# A nanobody against phosphoserine phosphatase

The starting design is a 124-residue nanobody lying along a helix of its target, phosphoserine phosphatase from Methanosarcina siciliae. All structures and binding changes described here are computed predictions, not observations.

Target sequence: MRNIELASQLVAAQAEKNEIKNSLKTDSGNQEIILKKIEKMTNTINEKSEAVDSIPEGLTATEVAVVRIARQDEIERIKLEKQRLRDLLGVE

Starting nanobody: QVQLQESGGGLVQAGGSLRLSCAASGRTSILNILGWFRQAPGKEREFVAAVSVESRRTYYADSVKGRFTISRDNAKNTVFLQMNSLKPEDTAVYYCAGVRYDLSPSRINIEDYWGKGTQVTVSS

The two are predicted to dock like this:
């Protein structure tokens, strides 16, 4: 079973995205919730960036390329959503 | 069922340029990644360049960054590889690839589709 780390990364990103969509309000309590989400996303980006080149043994050249691309693509999606939330709050 | 057809390969002097094309047909909407791999004699097939269909981001092997550019046309049925500043070590059969992957918590399923390949030969 080659697997799981990509699946876990995508599931976590989708869950975080859904949480943000469900909680969007612009008063001060909701601003704090969104700021904490931005902090979590920053930490996730850093962790995943450090792991991009951690390739499981036994993969073919094609599978290695797919894993790297999928990981980098997910990192960039999280970066874009983080920026969207920052824009929503009017920060930076 | 996905079909991929490469064209544009050939013989070129070092420093020259070639543009490869890959026409995709069939159930192309299932693909997550479209790209190019290459294989020189006696070596493993290696990644060259790809585009993620959903994000439209492009990805390159370190050995080709700055020299090769992958692109898609507006119809999204054709993928191109512009190869500039070619070197003898770029000599290989170039394959267009389409990849579908599905992720689950316990398993990654990868399905790959390949063209027949097109020869690129770079003379010194």
């Amino acid at each position: 079973m080659r697997n799981i780390e990509l699946a876990s990364q995508l599931v976590a990103a989708q869950a975080e995205k859904n949480e943000i969509k469900n909680s969007l309000k612009t008063d001060s309590g909701n601003q704090e919730i969104i700021l904490k989400k931005i902090e979590k996303m920053t930490n996730t980006i850093n962790e995943k960036s450090e792991a991009v080149d951690s390739i499981p043994e036994g993969l073919t050249a094609t599978e290695v390329a797919v894993v790297r691309i999928a990981r980098q693509d997910e990192i960039e999606r999280i970066k874009l959503e983080k920026q969207r939330l920052r824009d929503l709050l009017g920060v930076e | 069922q996905v079909q991929l057809q490469e064209s544009g390969g050939g013989l070129v002097q070092a420093g020259g340029s070639l543009r490869l094309s890959c026409a995709a047909s069939g159930r192309t909407s299932i693909l997550n990644i479209l790209g190019w791999f290459r294989q020189a004699p006696g070596k493993e097939r290696e990644f060259v360049a790809a585009v993620s269909v959903e994000s439209r981001r492009t990805y390159y092997a370190d050995s080709v960054k700055g020299r090769f550019t992958i692109s898609r046309d507006n119809a999204k049925n054709t993928v191109f590889l512009q190869m500039n500043s070619l070197k003898p070590e770029d000599t290989a059969v170039y394959y267009c690839a389409g990849v579908r992957y599905d992720l689950s918590p316990s398993r990654i399923n990868i399905e790959d589709y390949w063209g027949k390949g097109t020869q690129v030969t770079v003379s010194s």

Numbering runs sequentially along each chain and follows no antibody scheme. The nanobody's framework residues F37, F47 and W114 together cover target T62, A65 and I69, and I33 of CDR1 also meets I69. In CDR3, V99, Y101 and I110 gather around target V66, reaching E63 and A70 on either side. CDR2 supplies the polar contacts: S52, S55 and Y59 hydrogen-bond to target D73, and R57 forms a salt bridge with target E76.

Every mutation is in the nanobody, and each mutant is compared with the parent sequence, meaning the best design up to that point.

## The loops along the helix

With L103I in CDR3, the mutant is predicted to outperform the parent sequence. The leucine has no steady contact, whereas the isoleucine rests against target V67, and the nanobody's I108 now reaches target P56. Branching nearer the backbone probably fits this hydrophobic surface better. L103I is carried forward.

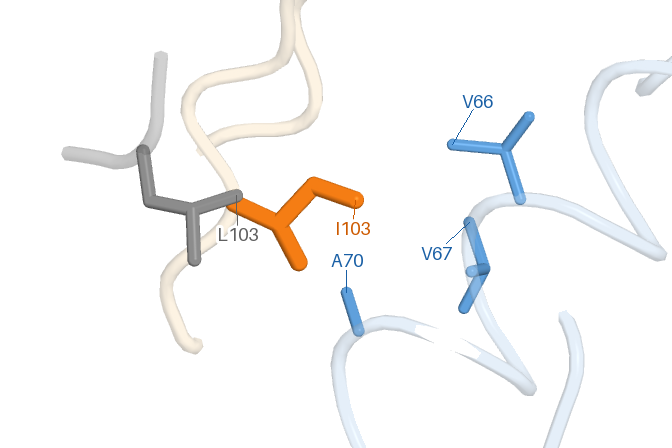
L103I near target V66, V67 and A70, with the old binder laid onto the new pose, the old side chain gray, the new one orange and target residues blue. Each close-up shows one of several predicted models, with close polar atoms joined by dashes; the discussion ignores those that don't recur across predictions.

The triple mutant S55R, Y59R and I110S is predicted to bind far worse. No reliable pose emerges, so its contacts are unknown. It replaces two hydrogen-bond partners of target D73 with long, charged side chains and removes hydrophobic cover from target E63 and V66. Any of these changes could be responsible, and none is kept.

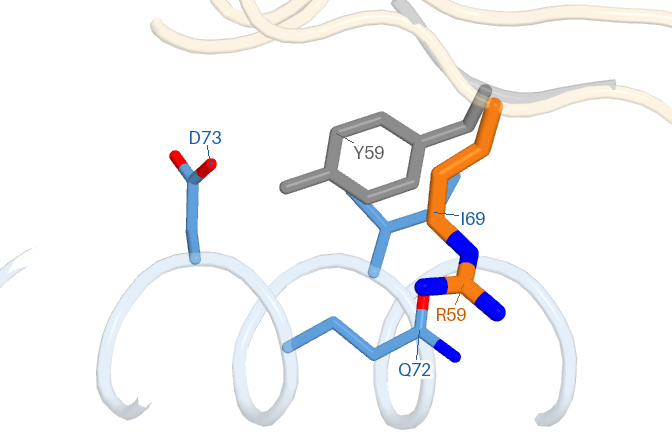
Y59R near target I69, Q72 and D73, with the mutant laid onto the earlier design's pose.

According to the model, V99L in CDR3 likely diminishes binding. Leucine still touches target V66, but the pose shifts: the nanobody's F37 and F47 leave target A65, and Y101 leaves V66. New polar links, from E54 to target R77 and from Y101 to target D73 and R77, apparently do not compensate. Leucine's shape may suit this spot poorly, and V99 stays.

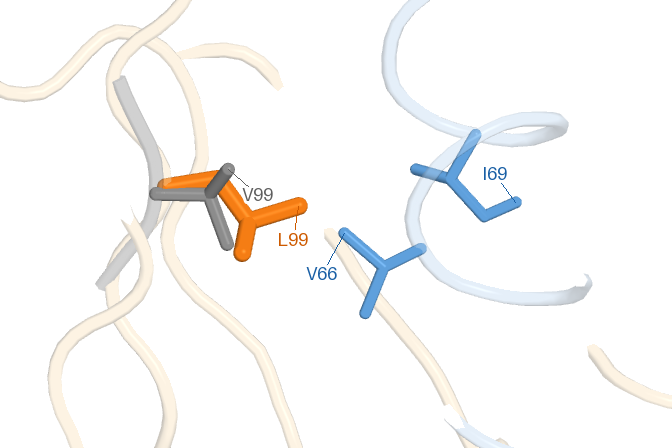
V99L near target V66 and I69, with the old binder laid onto the new pose.

Introducing I33L in CDR1 brings a predicted improvement in binding. Both isomers lie against target I69, so the contacts do not explain the gain, though a subtly better fit is plausible. I33L joins the parent sequence.

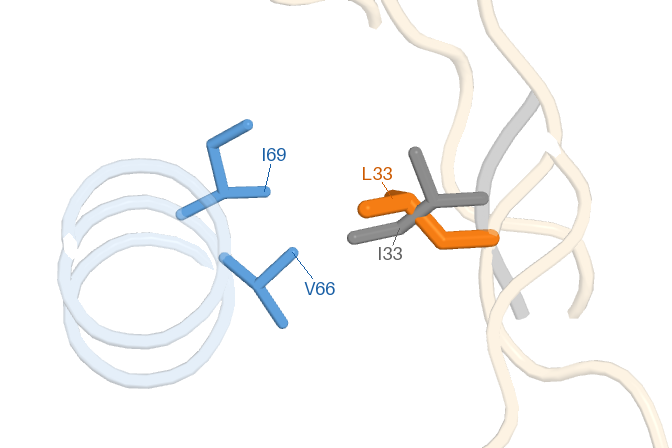
I33L near target V66 and I69.

Y101M in CDR3 is a predicted loss for binding. Tyrosine spans target V66 and A70, while methionine reaches only A70. A broad, rigid ring probably covers these small side chains better than a flexible chain does, and Y101 is retained.

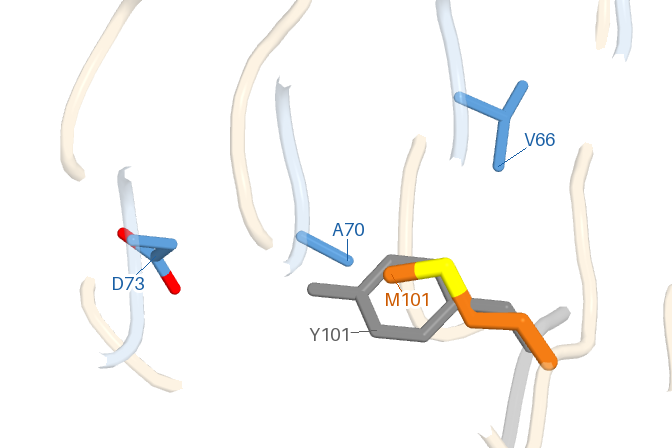
Y101M near target V66, A70 and D73.

## The helix end around target T62

Given S52V, R100E and D112F together, the nanobody is expected to bind more strongly. In CDR3, D112 only grazes target T62, but phenylalanine covers T62, E63 and V66, and removes a negative charge from the vicinity of E63. In CDR2, V52 trades serine's hydrogen bond to target D73 for simple packing. Position 100 has no steady contact before or after.

Framework R45 takes over from W114 at target T62, while F37 loses target A65 and Y59 loses its bond to the D73 backbone. The new hydrophobic cover is a plausible source of the gain, but no mutation can be credited alone. All three are carried forward.

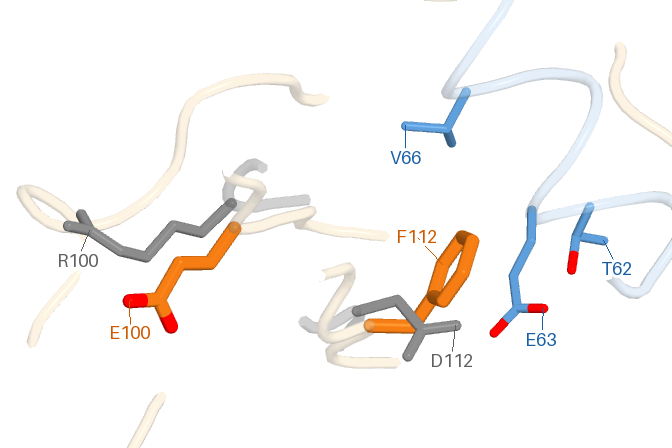
D112F and R100E, with target T62, E63 and V66.

With F112L, the mutant is predicted to match the parent sequence. Leucine keeps only target T62 among phenylalanine's partners, and the nanobody's W114 returns to that threonine. A smaller hydrophobic side chain seems sufficient here, but with nothing gained, F112 stays.

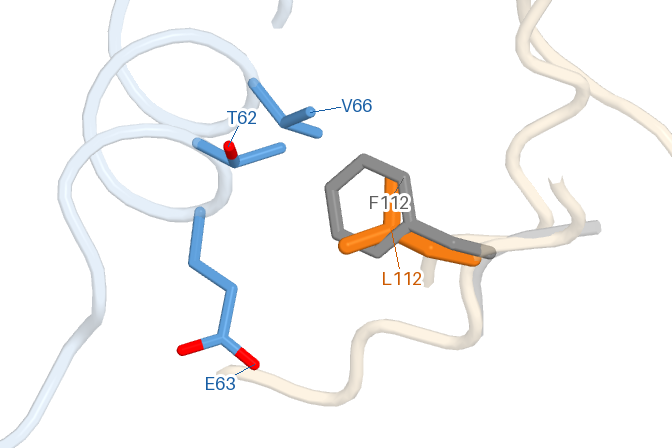
F112L near target T62, E63 and V66.

## Position 52 and its neighbours

The CDR2 mutant V52S, R57K and Y59N is predicted to bind worse. Serine regains its hydrogen bond to target D73. In the parent sequence, however, R57 holds D73 through a salt bridge and a backbone hydrogen bond and leans on target E76, whereas lysine only brushes target Q72 and D73. Asparagine keeps target I69 but loses tyrosine's hold on Q72 and D73. The thinner polar network probably outweighs L33's added contact with target V66, and the mutant is dropped.

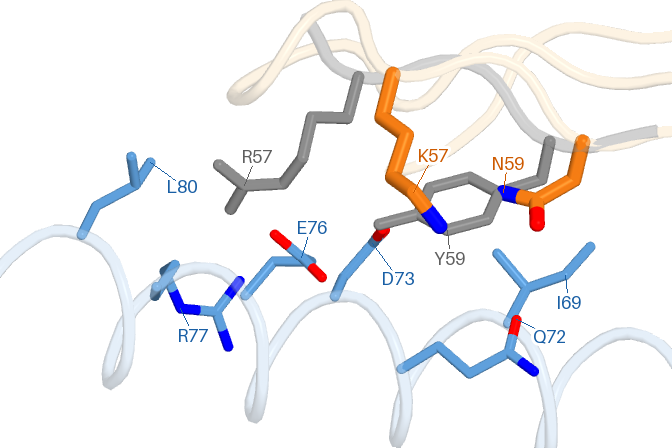
Y59N and R57K near target I69, Q72, D73, E76, R77 and L80.

In the model, combining L33A, V52F and I103L likely weakens binding. Alanine falls short of target I69. Leucine at 103 touches only target V67, where isoleucine by now spans V66, V67 and A70. F52 adds target I69 and A70 to its D73 contact, while Y101 loses target V66. Trimming position 33 and reversing an earlier gain at 103 are plausible causes, and the parent sequence stands.

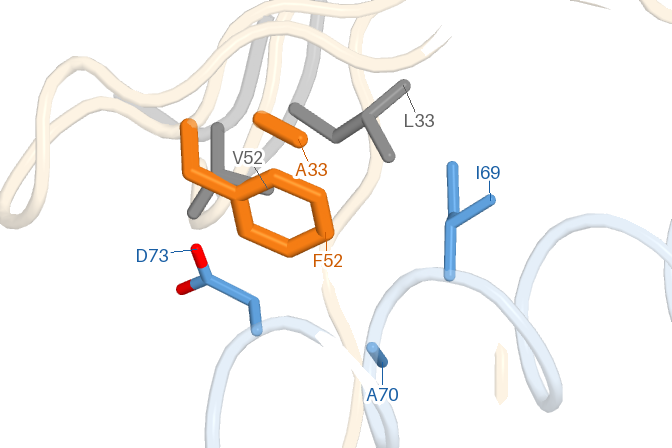
V52F and L33A near target I69, A70 and D73.

Introducing V52I gives no clear shift in predicted binding. Isoleucine keeps target D73 and reaches I69, but the nanobody's L33 loses I69. One hydrophobic contact seems to replace another, and V52 remains.

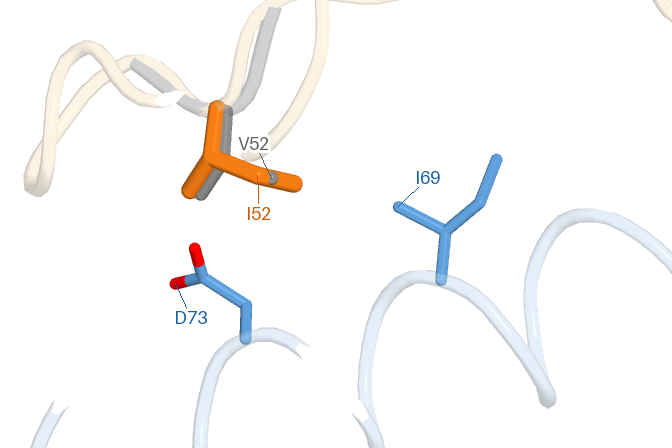
V52I near target I69 and D73.

## The centre and rim of the interface

N109Y in CDR3 is predicted to be binding-neutral. Neither side chain makes steady contact with the target, so the ring apparently has nothing to cover. It is not adopted.

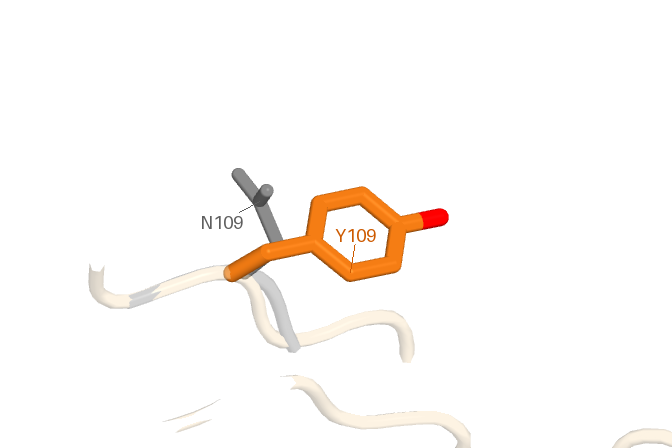
N109Y, with no target residue close enough to be drawn.

Given Y101F, the nanobody is expected to bind about as strongly as before. Phenylalanine covers target V66 and A70 just as tyrosine does. Together with the methionine result, this suggests that the ring matters and the hydroxyl is dispensable. The parent sequence keeps Y101.

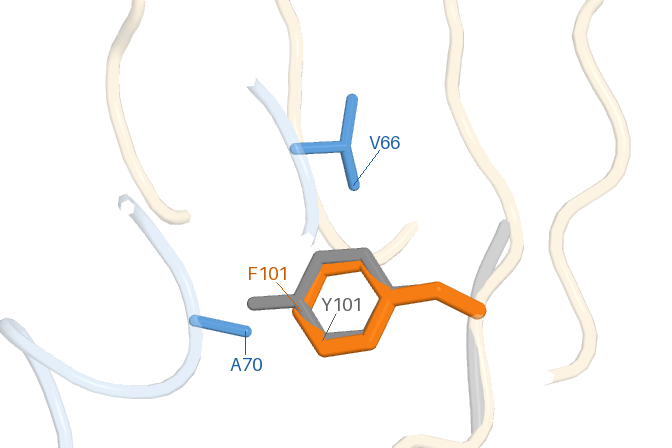
Y101F near target V66 and A70.

Against the mutant L33G, R57Y and I108V, the parent sequence remains the better predicted binder. Glycine gives up target I69, and the shorter valine only skims target P56 and V67. Tyrosine lies against target E76 and R77 but loses arginine's bonds to D73. The nanobody's E54 gains a salt bridge to R77 and S55 touches it too, evidently without offsetting these losses, whose separate costs are unknown.

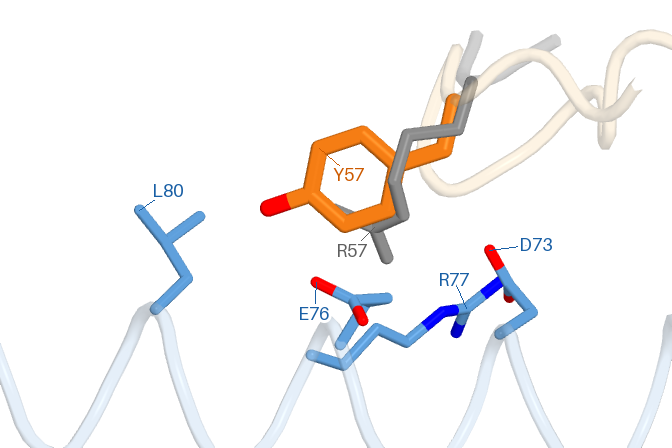
R57Y near target D73, E76, R77 and L80.

On its own, V52F is predicted to bind about the same. The ring again extends from target D73 to I69 and A70, while Y101 loses target V66. This suggests that the earlier triple mutant containing F52 suffers mainly from L33A, I103L or both. V52 is kept.

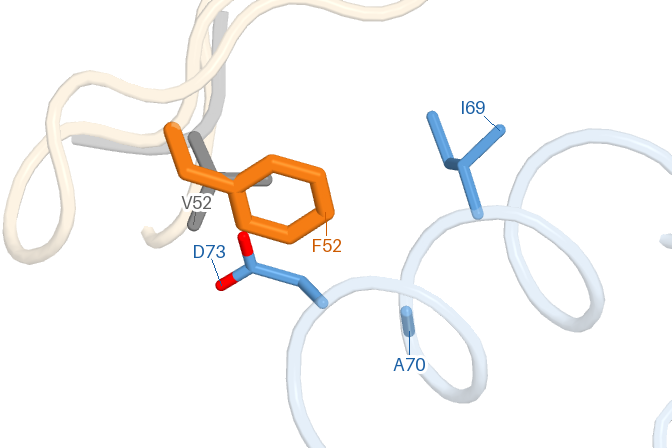
V52F near target I69, A70 and D73.

By the model's estimate, V99I likely has little effect on binding. Isoleucine maintains the contact with target V66, which L33 now also touches. Valine and isoleucine both branch at the beta carbon and leucine does not, so shape may matter more than size here. V99 stays.

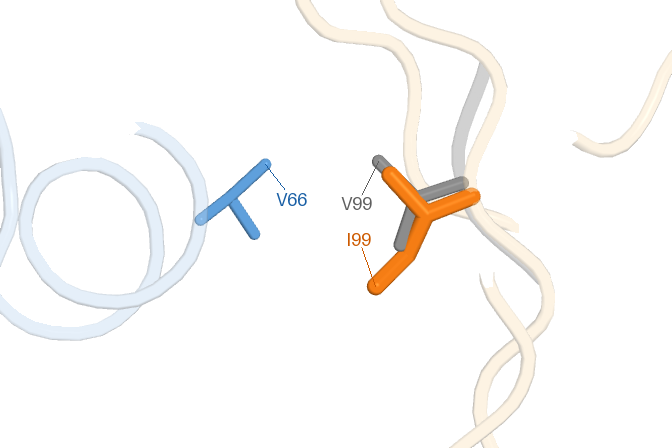
V99I near target V66.

Introducing E111L in CDR3 leaves predicted binding about where it was. Neither residue steadily touches the target, so the added hydrophobic surface presumably goes unused. The mutation is not kept.

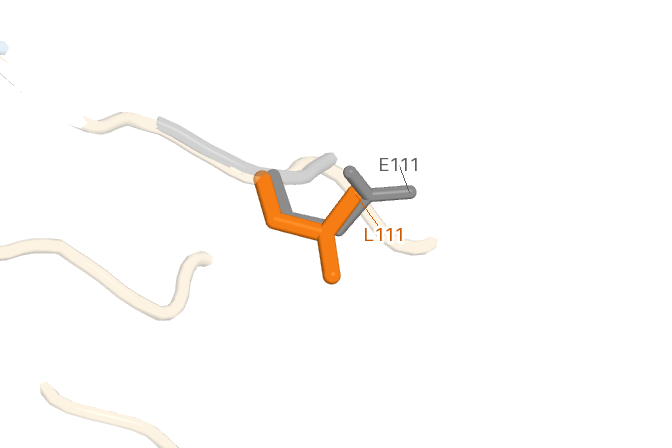
E111L, with no target residue close enough to be drawn.

## CDR2 and target D73

The combination V52R, R57L and Y59K is a predicted loss for binding. R52 forms a salt bridge with target D73 but sits near the like charge of target R77, which also pairs with the nanobody's E54. L57 retains only target E76, and K59 touches target I69 and Q72 but misses D73. Relocating the positive charge seems not to replace the original arrangement, which is retained.

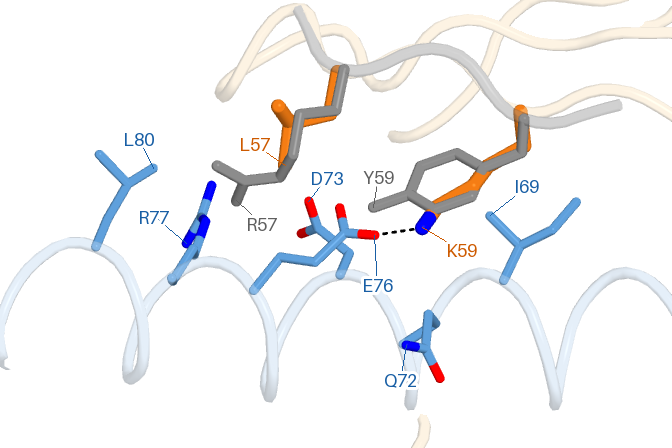
Y59K and R57L near target I69, Q72, D73, E76, R77 and L80.

Given R57S, Y59T and F112N, the nanobody is expected to bind less strongly. Serine scarcely reaches target D73, threonine keeps only target I69, and asparagine makes glancing contact with target T62 and V66. Framework W114 replaces R45 at T62. These smaller polar residues probably leave both ends of the site poorly covered, and the mutant is set aside.

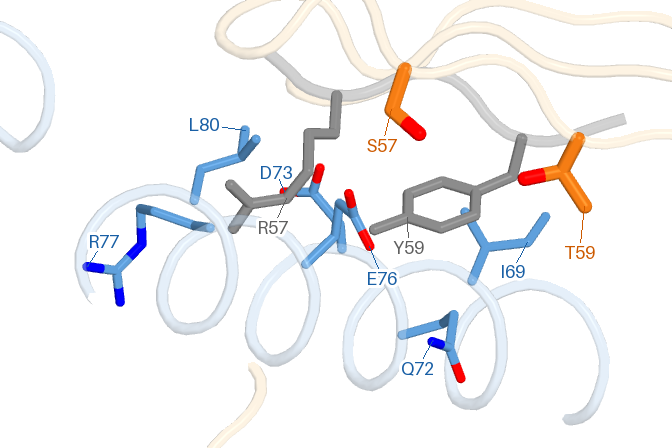
Y59T and R57S near target I69, Q72, D73, E76, R77 and L80.

With Y59F, the mutant is predicted to match the parent sequence. The hydrogen bond to target D73 disappears, but the ring still lies across target I69, Q72 and D73. That coverage appears to matter more than the hydroxyl. Y59 stays.

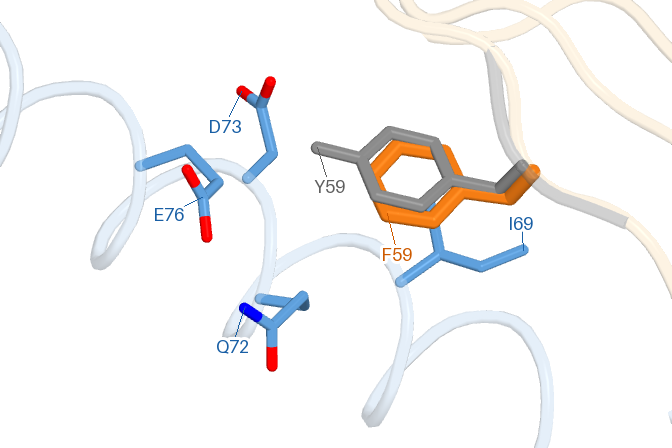
Y59F near target I69, Q72, D73 and E76.

## What the target asks of a binder

The best design carries I33L, S52V, R100E, L103I and D112F. It is predicted to bind far better than the starting nanobody, and its modelled interface is confident.

Final nanobody: QVQLQESGGGLVQAGGSLRLSCAASGRTSILNLLGWFRQAPGKEREFVAAVVVESRRTYYADSVKGRFTISRDNAKNTVFLQMNSLKPEDTAVYYCAGVEYDISPSRINIEFYWGKGTQVTVSS

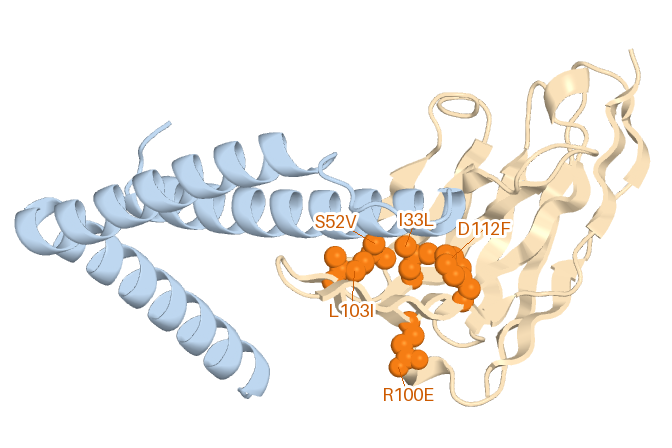
The final complex, with the target pale blue, the binder pale orange and side chains that differ from the start as orange spheres.

The predictions favor close hydrophobic cover of target T62, V66, V67, I69 and A70. In the nanobody, that means leucine at 33, valine or isoleucine at 99, an aromatic ring at 101, isoleucine at 103, and phenylalanine or leucine at 112. I108, I110 and framework F37, R45 and F47 complete the surface, though none is tested alone.

Around target D73, the predictions favor keeping S55, R57 and an aromatic ring at 59. Every mutant that loses R57 or that ring fares worse, although each carries other mutations too. Position 52 accepts valine, isoleucine or phenylalanine.

The predictions argue against leucine at 99, methionine at 101, and combinations that shrink position 33 or strip away the contacts with target D73. New salt bridges to target R77 do not rescue any mutant that gains one, and added hydrophobicity at nanobody positions 109 and 111, which lack steady target contact, brings no predicted benefit.